User: An arginine stands out among the small, nonpolar side chains on one helix of my target, a NifB/NifX family molybdenum-iron cluster-binding protein. What does this site ask of a 93-residue minibinder?

Target: MKICISSTMDKEGAIADKRFGRCPYYAIYDQATKDYHFIENEGLAEAHGAGLKAAQTMVDQGVQVVITGNVGPNALRVLDAGHIKTFAMKGNKVEDQIKYYQAGELKEITTPGAPHGGKGRNGFGHQR

Starting binder: GEELIELIFEMIEFAAEKLEKAKTEEEKAFYRLAIREIIGFLIEVEEALEEKDEERLERVIIKFKETSERKLKKVSKKLYEEYMKELKEYLSQ

Modelled complex:
Amino acid sequence: MKICISSTMDKEGAIADKRFGRCPYYAIYDQATKDYHFIENEGLAEAHGAGLKAAQTMVDQGVQVVITGNVGPNALRVLDAGHIKTFAMKGNKVEDQIKYYQAGELKEITTPGAPHGGKGRNGFGHQR
Amino acid sequence: GEELIELIFEMIEFAAEKLEKAKTEEEKAFYRLAIREIIGFLIEVEEALEEKDEERLERVIIKFKETSERKLKKVSKKLYEEYMKELKEYLSQ
């Protein structure tokens, strides 16, 4: 199983980036080999569809789990349709996210991030 | 426009289910490519709809059909023919 973490850098010691579609790099962790593979976000400069391009990249990489902070509504819907689960990162280090995921400490993102500062309601069900 | 968007998500879901059940590397490569092409199609359709550009939408649909057929057949003509038959059945439910 491969797990993606949105990242600010292309190194294992990287700080995670909360932005799924606008982070500069993706850290791809392979649970079988316990190795990281880093790729650049090719959609970073896109005026539109950065999140969808990011979701396309996850499919290309064979990713089944995404750990990030903010995901747009269409990107989340594509990930869901593609059977890719998305989890909210905890803390700020890429390498720690795998430990949190394996311990069951990360919460699943089932609703897109709110564009108005991220203050969600209980239940995560409402968009303005 | 919304019917097309819903159709595209159904196509993604179908191809993703096939990828999940795929056993060979050829099958996996085929279905990953199919999903990649369908997501690219979604991106372009959303842009055309946002701009209310019906001519662009028509070109995007034609481009998707031609490009996905060419690329997928390069991987496997047999898988392409099976995939298209099954996809049509899936979408007609």

Expert: Single mutations can probe that, each judged against the working design, meaning the best so far. All structures and effects here come from a structural model, so they are plausible predictions that no measurement has confirmed.

User: What does I39M do in the binder's second helix?

Expert: It brings a large predicted loss. Ile39 rests against the target's Gln56 and Val78, whereas the mutant has no reliable placement. Methionine is also nonpolar, so isoleucine's compact, branched shape may matter.

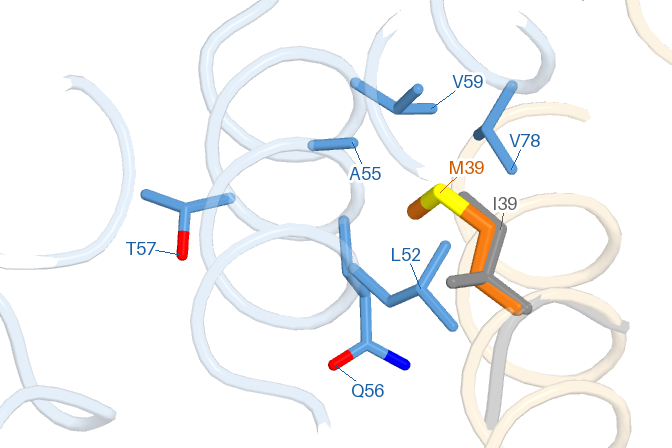
I39M, with the old side chain gray, the new one orange and target residues, including Gln56 and Val78, blue. Throughout, dashed lines are the polar contacts of just the one model drawn; the text counts only contacts that most of the models share.

User: And I12E, in the first helix?

Expert: Predicted binding is far weaker. Ile12 lies against the target's Ala81, and with glutamate no convincing complex emerges. An alanine methyl group probably cannot compensate for burying a charge.

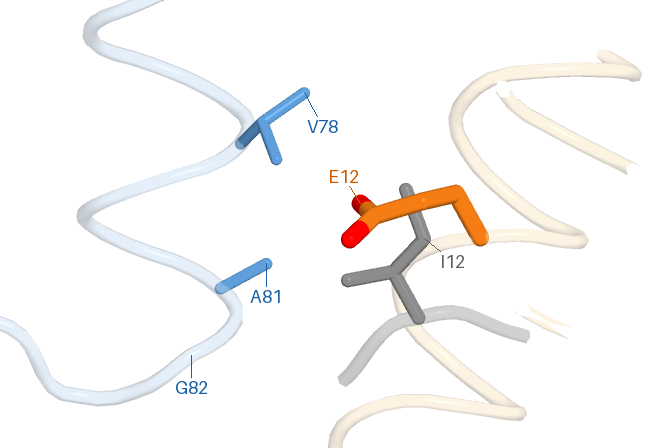
I12E beside the target's Val78, Ala81 and Gly82.

User: What about A16N, one turn along?

Expert: It is predicted to diminish binding. Ala16 fits against the target's Gly82, while asparagine contacts Ala81, Gly82 and His83 and hydrogen-bonds to the Ala81 backbone. Those additions may not repay the cost of pulling an amide out of water.

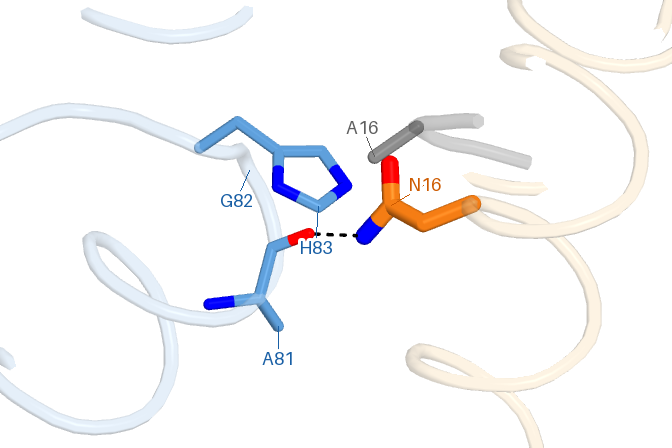
A16N with the target's Ala81, Gly82 and His83.

User: How does F9Y fare?

Expert: Predicted affinity is higher, and this mutant becomes the working design. Either ring, extending from the first helix, leans on the target's Arg77 and Val78. The unchanged contacts leave the hydroxyl's benefit unexplained.

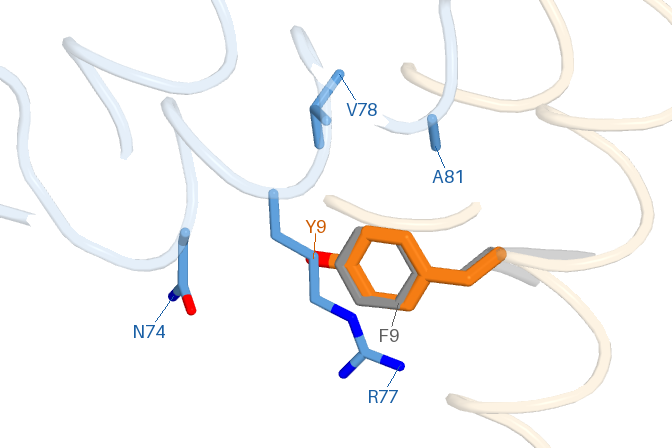
F9Y near the target's Asn74, Arg77 and Val78.

User: What follows from E6L, on the same helix?

Expert: The mutant is predicted to bind more weakly. Glu6 forms a salt bridge with the target's Arg77, which leucine only grazes. Losing the charge pair is the likely cost.

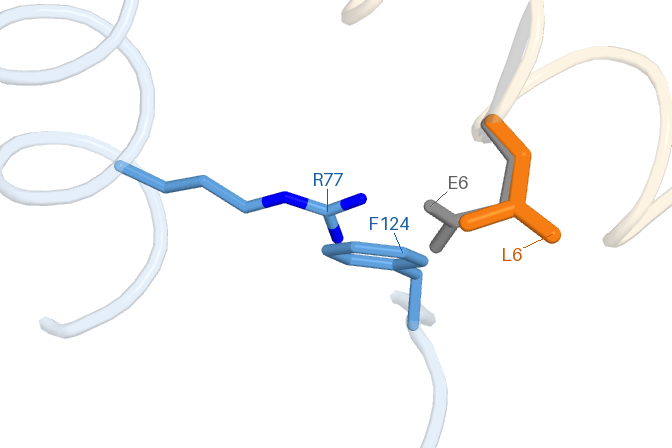
E6L with the target's Arg77 and Phe124.

User: And E47Q, on the second helix?

Expert: Predicted binding is essentially unchanged, so Glu47 stays. Glutamate rests against the target's His48 and glutamine hardly reaches it, suggesting that this contact contributes little.

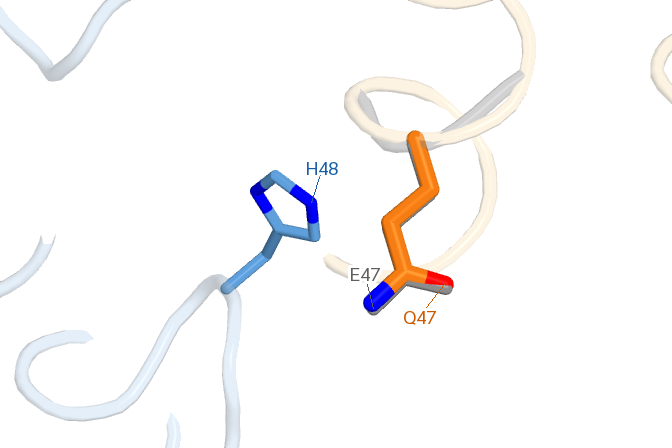
E47Q beside the target's His48.

User: What does E13L do in the first helix?

Expert: Predicted affinity is lower. Both side chains merely skim the target's Ala81 and His83, but the hydrogen bond from the binder's Glu20 to His83 disappears. The harm may therefore be indirect.

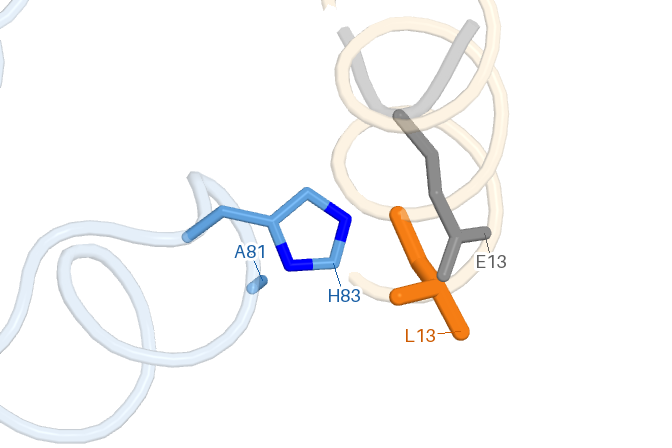
E13L near the target's Ala81 and His83.

User: Back at position 9, what about Y9D?

Expert: The predicted loss is large. Tyr9 covers the target's Arg77 and Val78, and the aspartate mutant finds no dependable binding arrangement. Although aspartate could in principle pair with arginine, the broad ring shared by phenylalanine and tyrosine seems more valuable here.

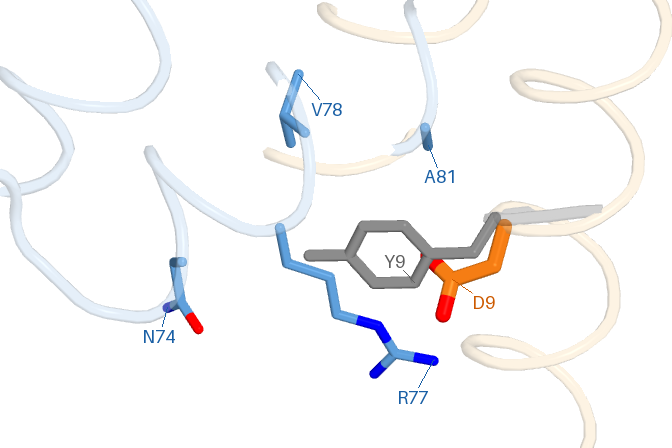
Y9D with the target's Asn74, Arg77 and Val78.

User: How does G40Y turn out in the second helix?

Expert: It is predicted to diminish binding sharply. Gly40 scarcely meets the target's Gln56, while tyrosine presses against it and hydrogen-bonds to the target's Lys53. The binder's Tyr9 and Glu50 also gain hydrogen bonds to the target's Asn74 and His48, respectively. However, binder Glu47 now lies near target Glu46. The bulky ring may shift the interface, with strain and charge repulsion outweighing the new bonds.

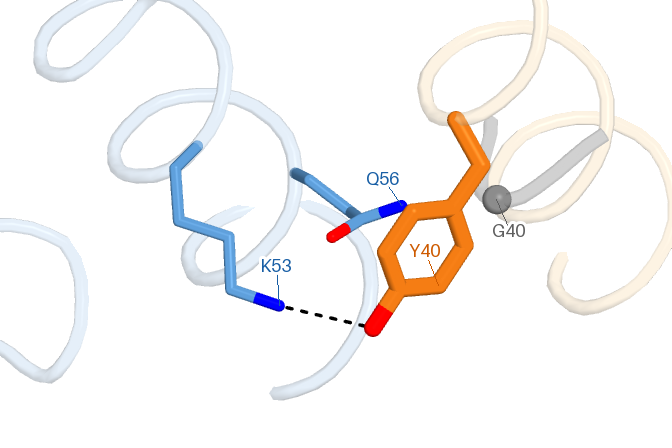
G40Y beside the target's Lys53 and Gln56.

User: And I39H?

Expert: Predicted affinity is far lower. Isoleucine's fit against the target's Gln56 and Val78 gives way to an uncertain placement. Since neither a polar ring nor flexible methionine substitutes, this spot appears selective for a branched, nonpolar side chain.

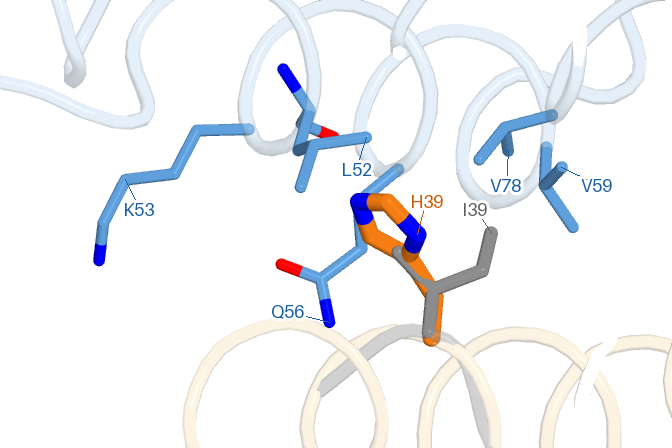
I39H among the target's Leu52, Gln56, Val59 and Val78.

User: What about R36H, a turn earlier?

Expert: It is predicted to boost binding and joins the working design. Like arginine, histidine contacts the target's Gln56 and Asp60, and the backbone hydrogen bond to Gln56 persists. The salt bridge to Asp60 becomes a hydrogen bond. Perhaps the shorter side chain satisfies that partner while giving up less freedom of motion.

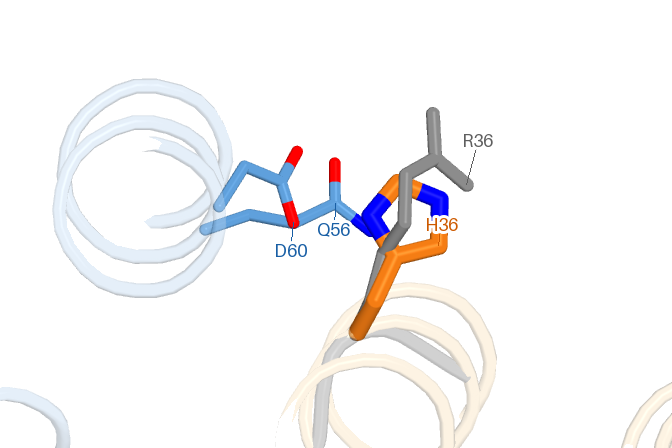
R36H with the target's Gln56 and Asp60.

User: What happens with I43M, also in the second helix?

Expert: Predicted affinity holds about level, and Ile43 remains. Both side chains lie against the target's Leu52 and Lys53, so this position seems less particular about shape than binder position 39.

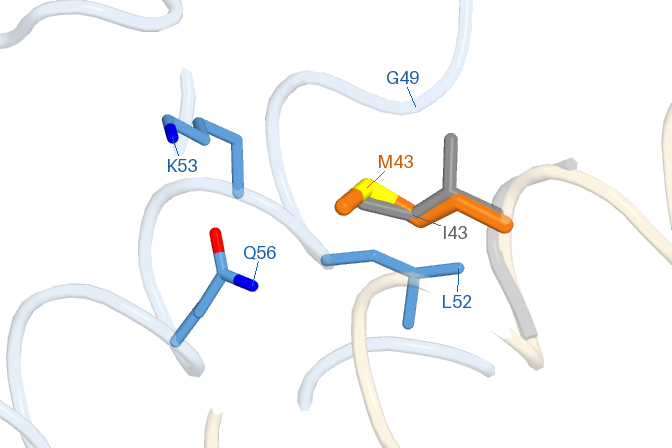
I43M near the target's Leu52 and Lys53.

User: And E6M?

Expert: This mutant is predicted to bind much more weakly. The salt bridge to the target's Arg77 is gone, and methionine keeps no consistent contact. As with leucine, the missing negative charge is probably responsible.

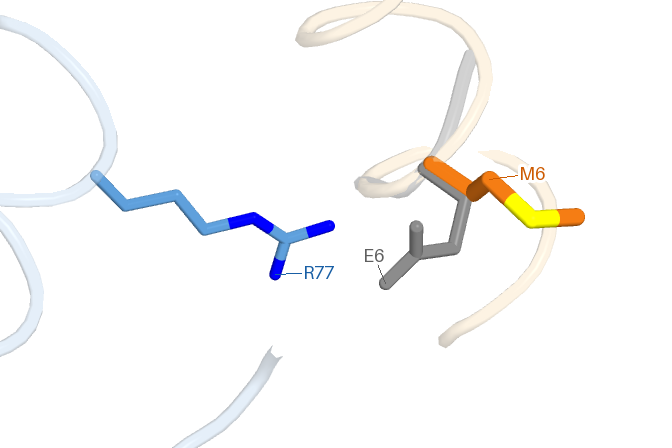
E6M beside the target's Arg77.

User: How does E17Q fare in the first helix?

Expert: It gives a predicted gain and is carried forward. Glutamate and glutamine both only brush the target's His83, so the contacts offer no clear reason. Removing a charge near the binder's Glu13 and Glu20 might ease local repulsion.

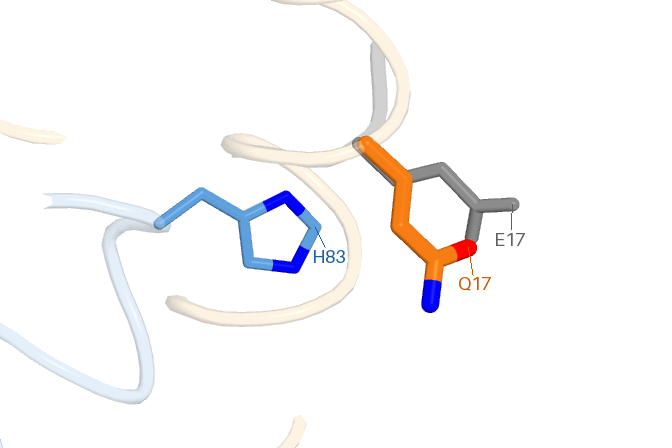
E17Q beside the target's His83.

User: What does I12V do?

Expert: Predicted binding is weaker. Valine keeps isoleucine's contact with the target's Ala81 but, being one carbon smaller, presumably fills the space less well. The loss is milder than with glutamate, consistent with a preference for nonpolar bulk.

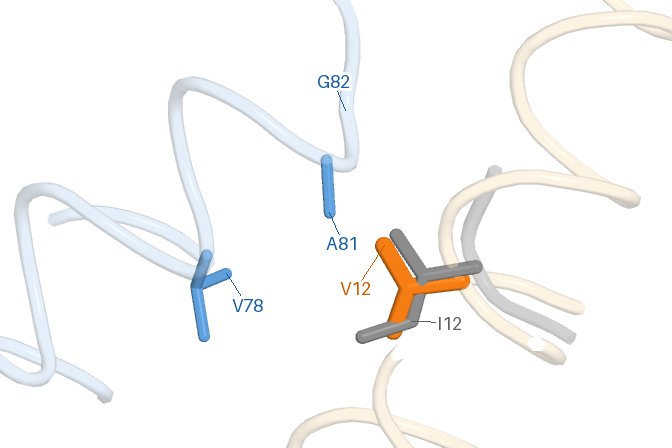
I12V with the target's Val78, Ala81 and Gly82.

User: And I35W, in the second helix?

Expert: A large predicted loss follows. Ile35 sits against the target's Val59. Tryptophan keeps that contact and also reaches the target's Gly82, but the binder's Ala16 loses touch with target His83. The big ring may crowd the loop where the first helix rests.

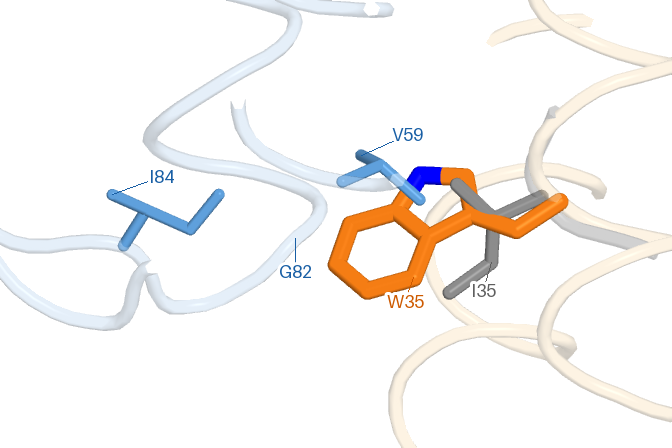
I35W among the target's Val59, Gly82 and Ile84.

User: Which design comes out best overall?

Expert: The one carrying F9Y, E17Q and R36H, which is predicted to bind far more tightly than the start and has a confidently modelled interface.

Final binder: GEELIELIYEMIEFAAQKLEKAKTEEEKAFYRLAIHEIIGFLIEVEEALEEKDEERLERVIIKFKETSERKLKKVSKKLYEEYMKELKEYLSQ

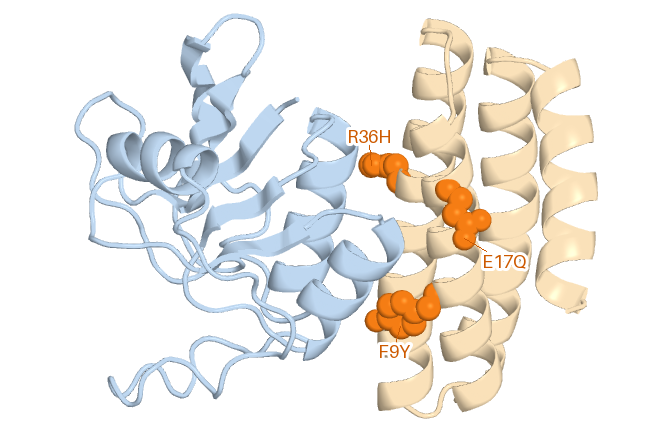
The final complex, with the target pale blue, the binder pale orange and side chains that differ from the start as orange spheres.

User: So what does this target want from a binder?

Expert: The predictions favor a closely fitted, largely nonpolar core on two binder helices. The first supplies an aromatic ring at position 9, preferably tyrosine, against the target's Arg77 and Val78, isoleucine at 12 against Ala81, and a small alanine at 16 against Gly82 and His83. The second supplies isoleucines at 35, against the target's Val59, and 39, against Gln56 and Val78. Binder position 43 accepts isoleucine or methionine beside target Leu52.

Around that core, they favor glutamate at 6 for the target's Arg77, histidine at 36 for its Asp60, glutamine at 17, and keeping Glu13 in the binder. The binder's Glu20, Leu42, Glu46 and Glu50 meet the target's His83, Leu52, Asn74 and Arg128, respectively, though no mutant tests them directly.

The predictions argue against acidic residues at binder positions 9 or 12, nonpolar replacements at 6, methionine or histidine at 39, and bulky rings at 35 or 40, even when those rings add contacts.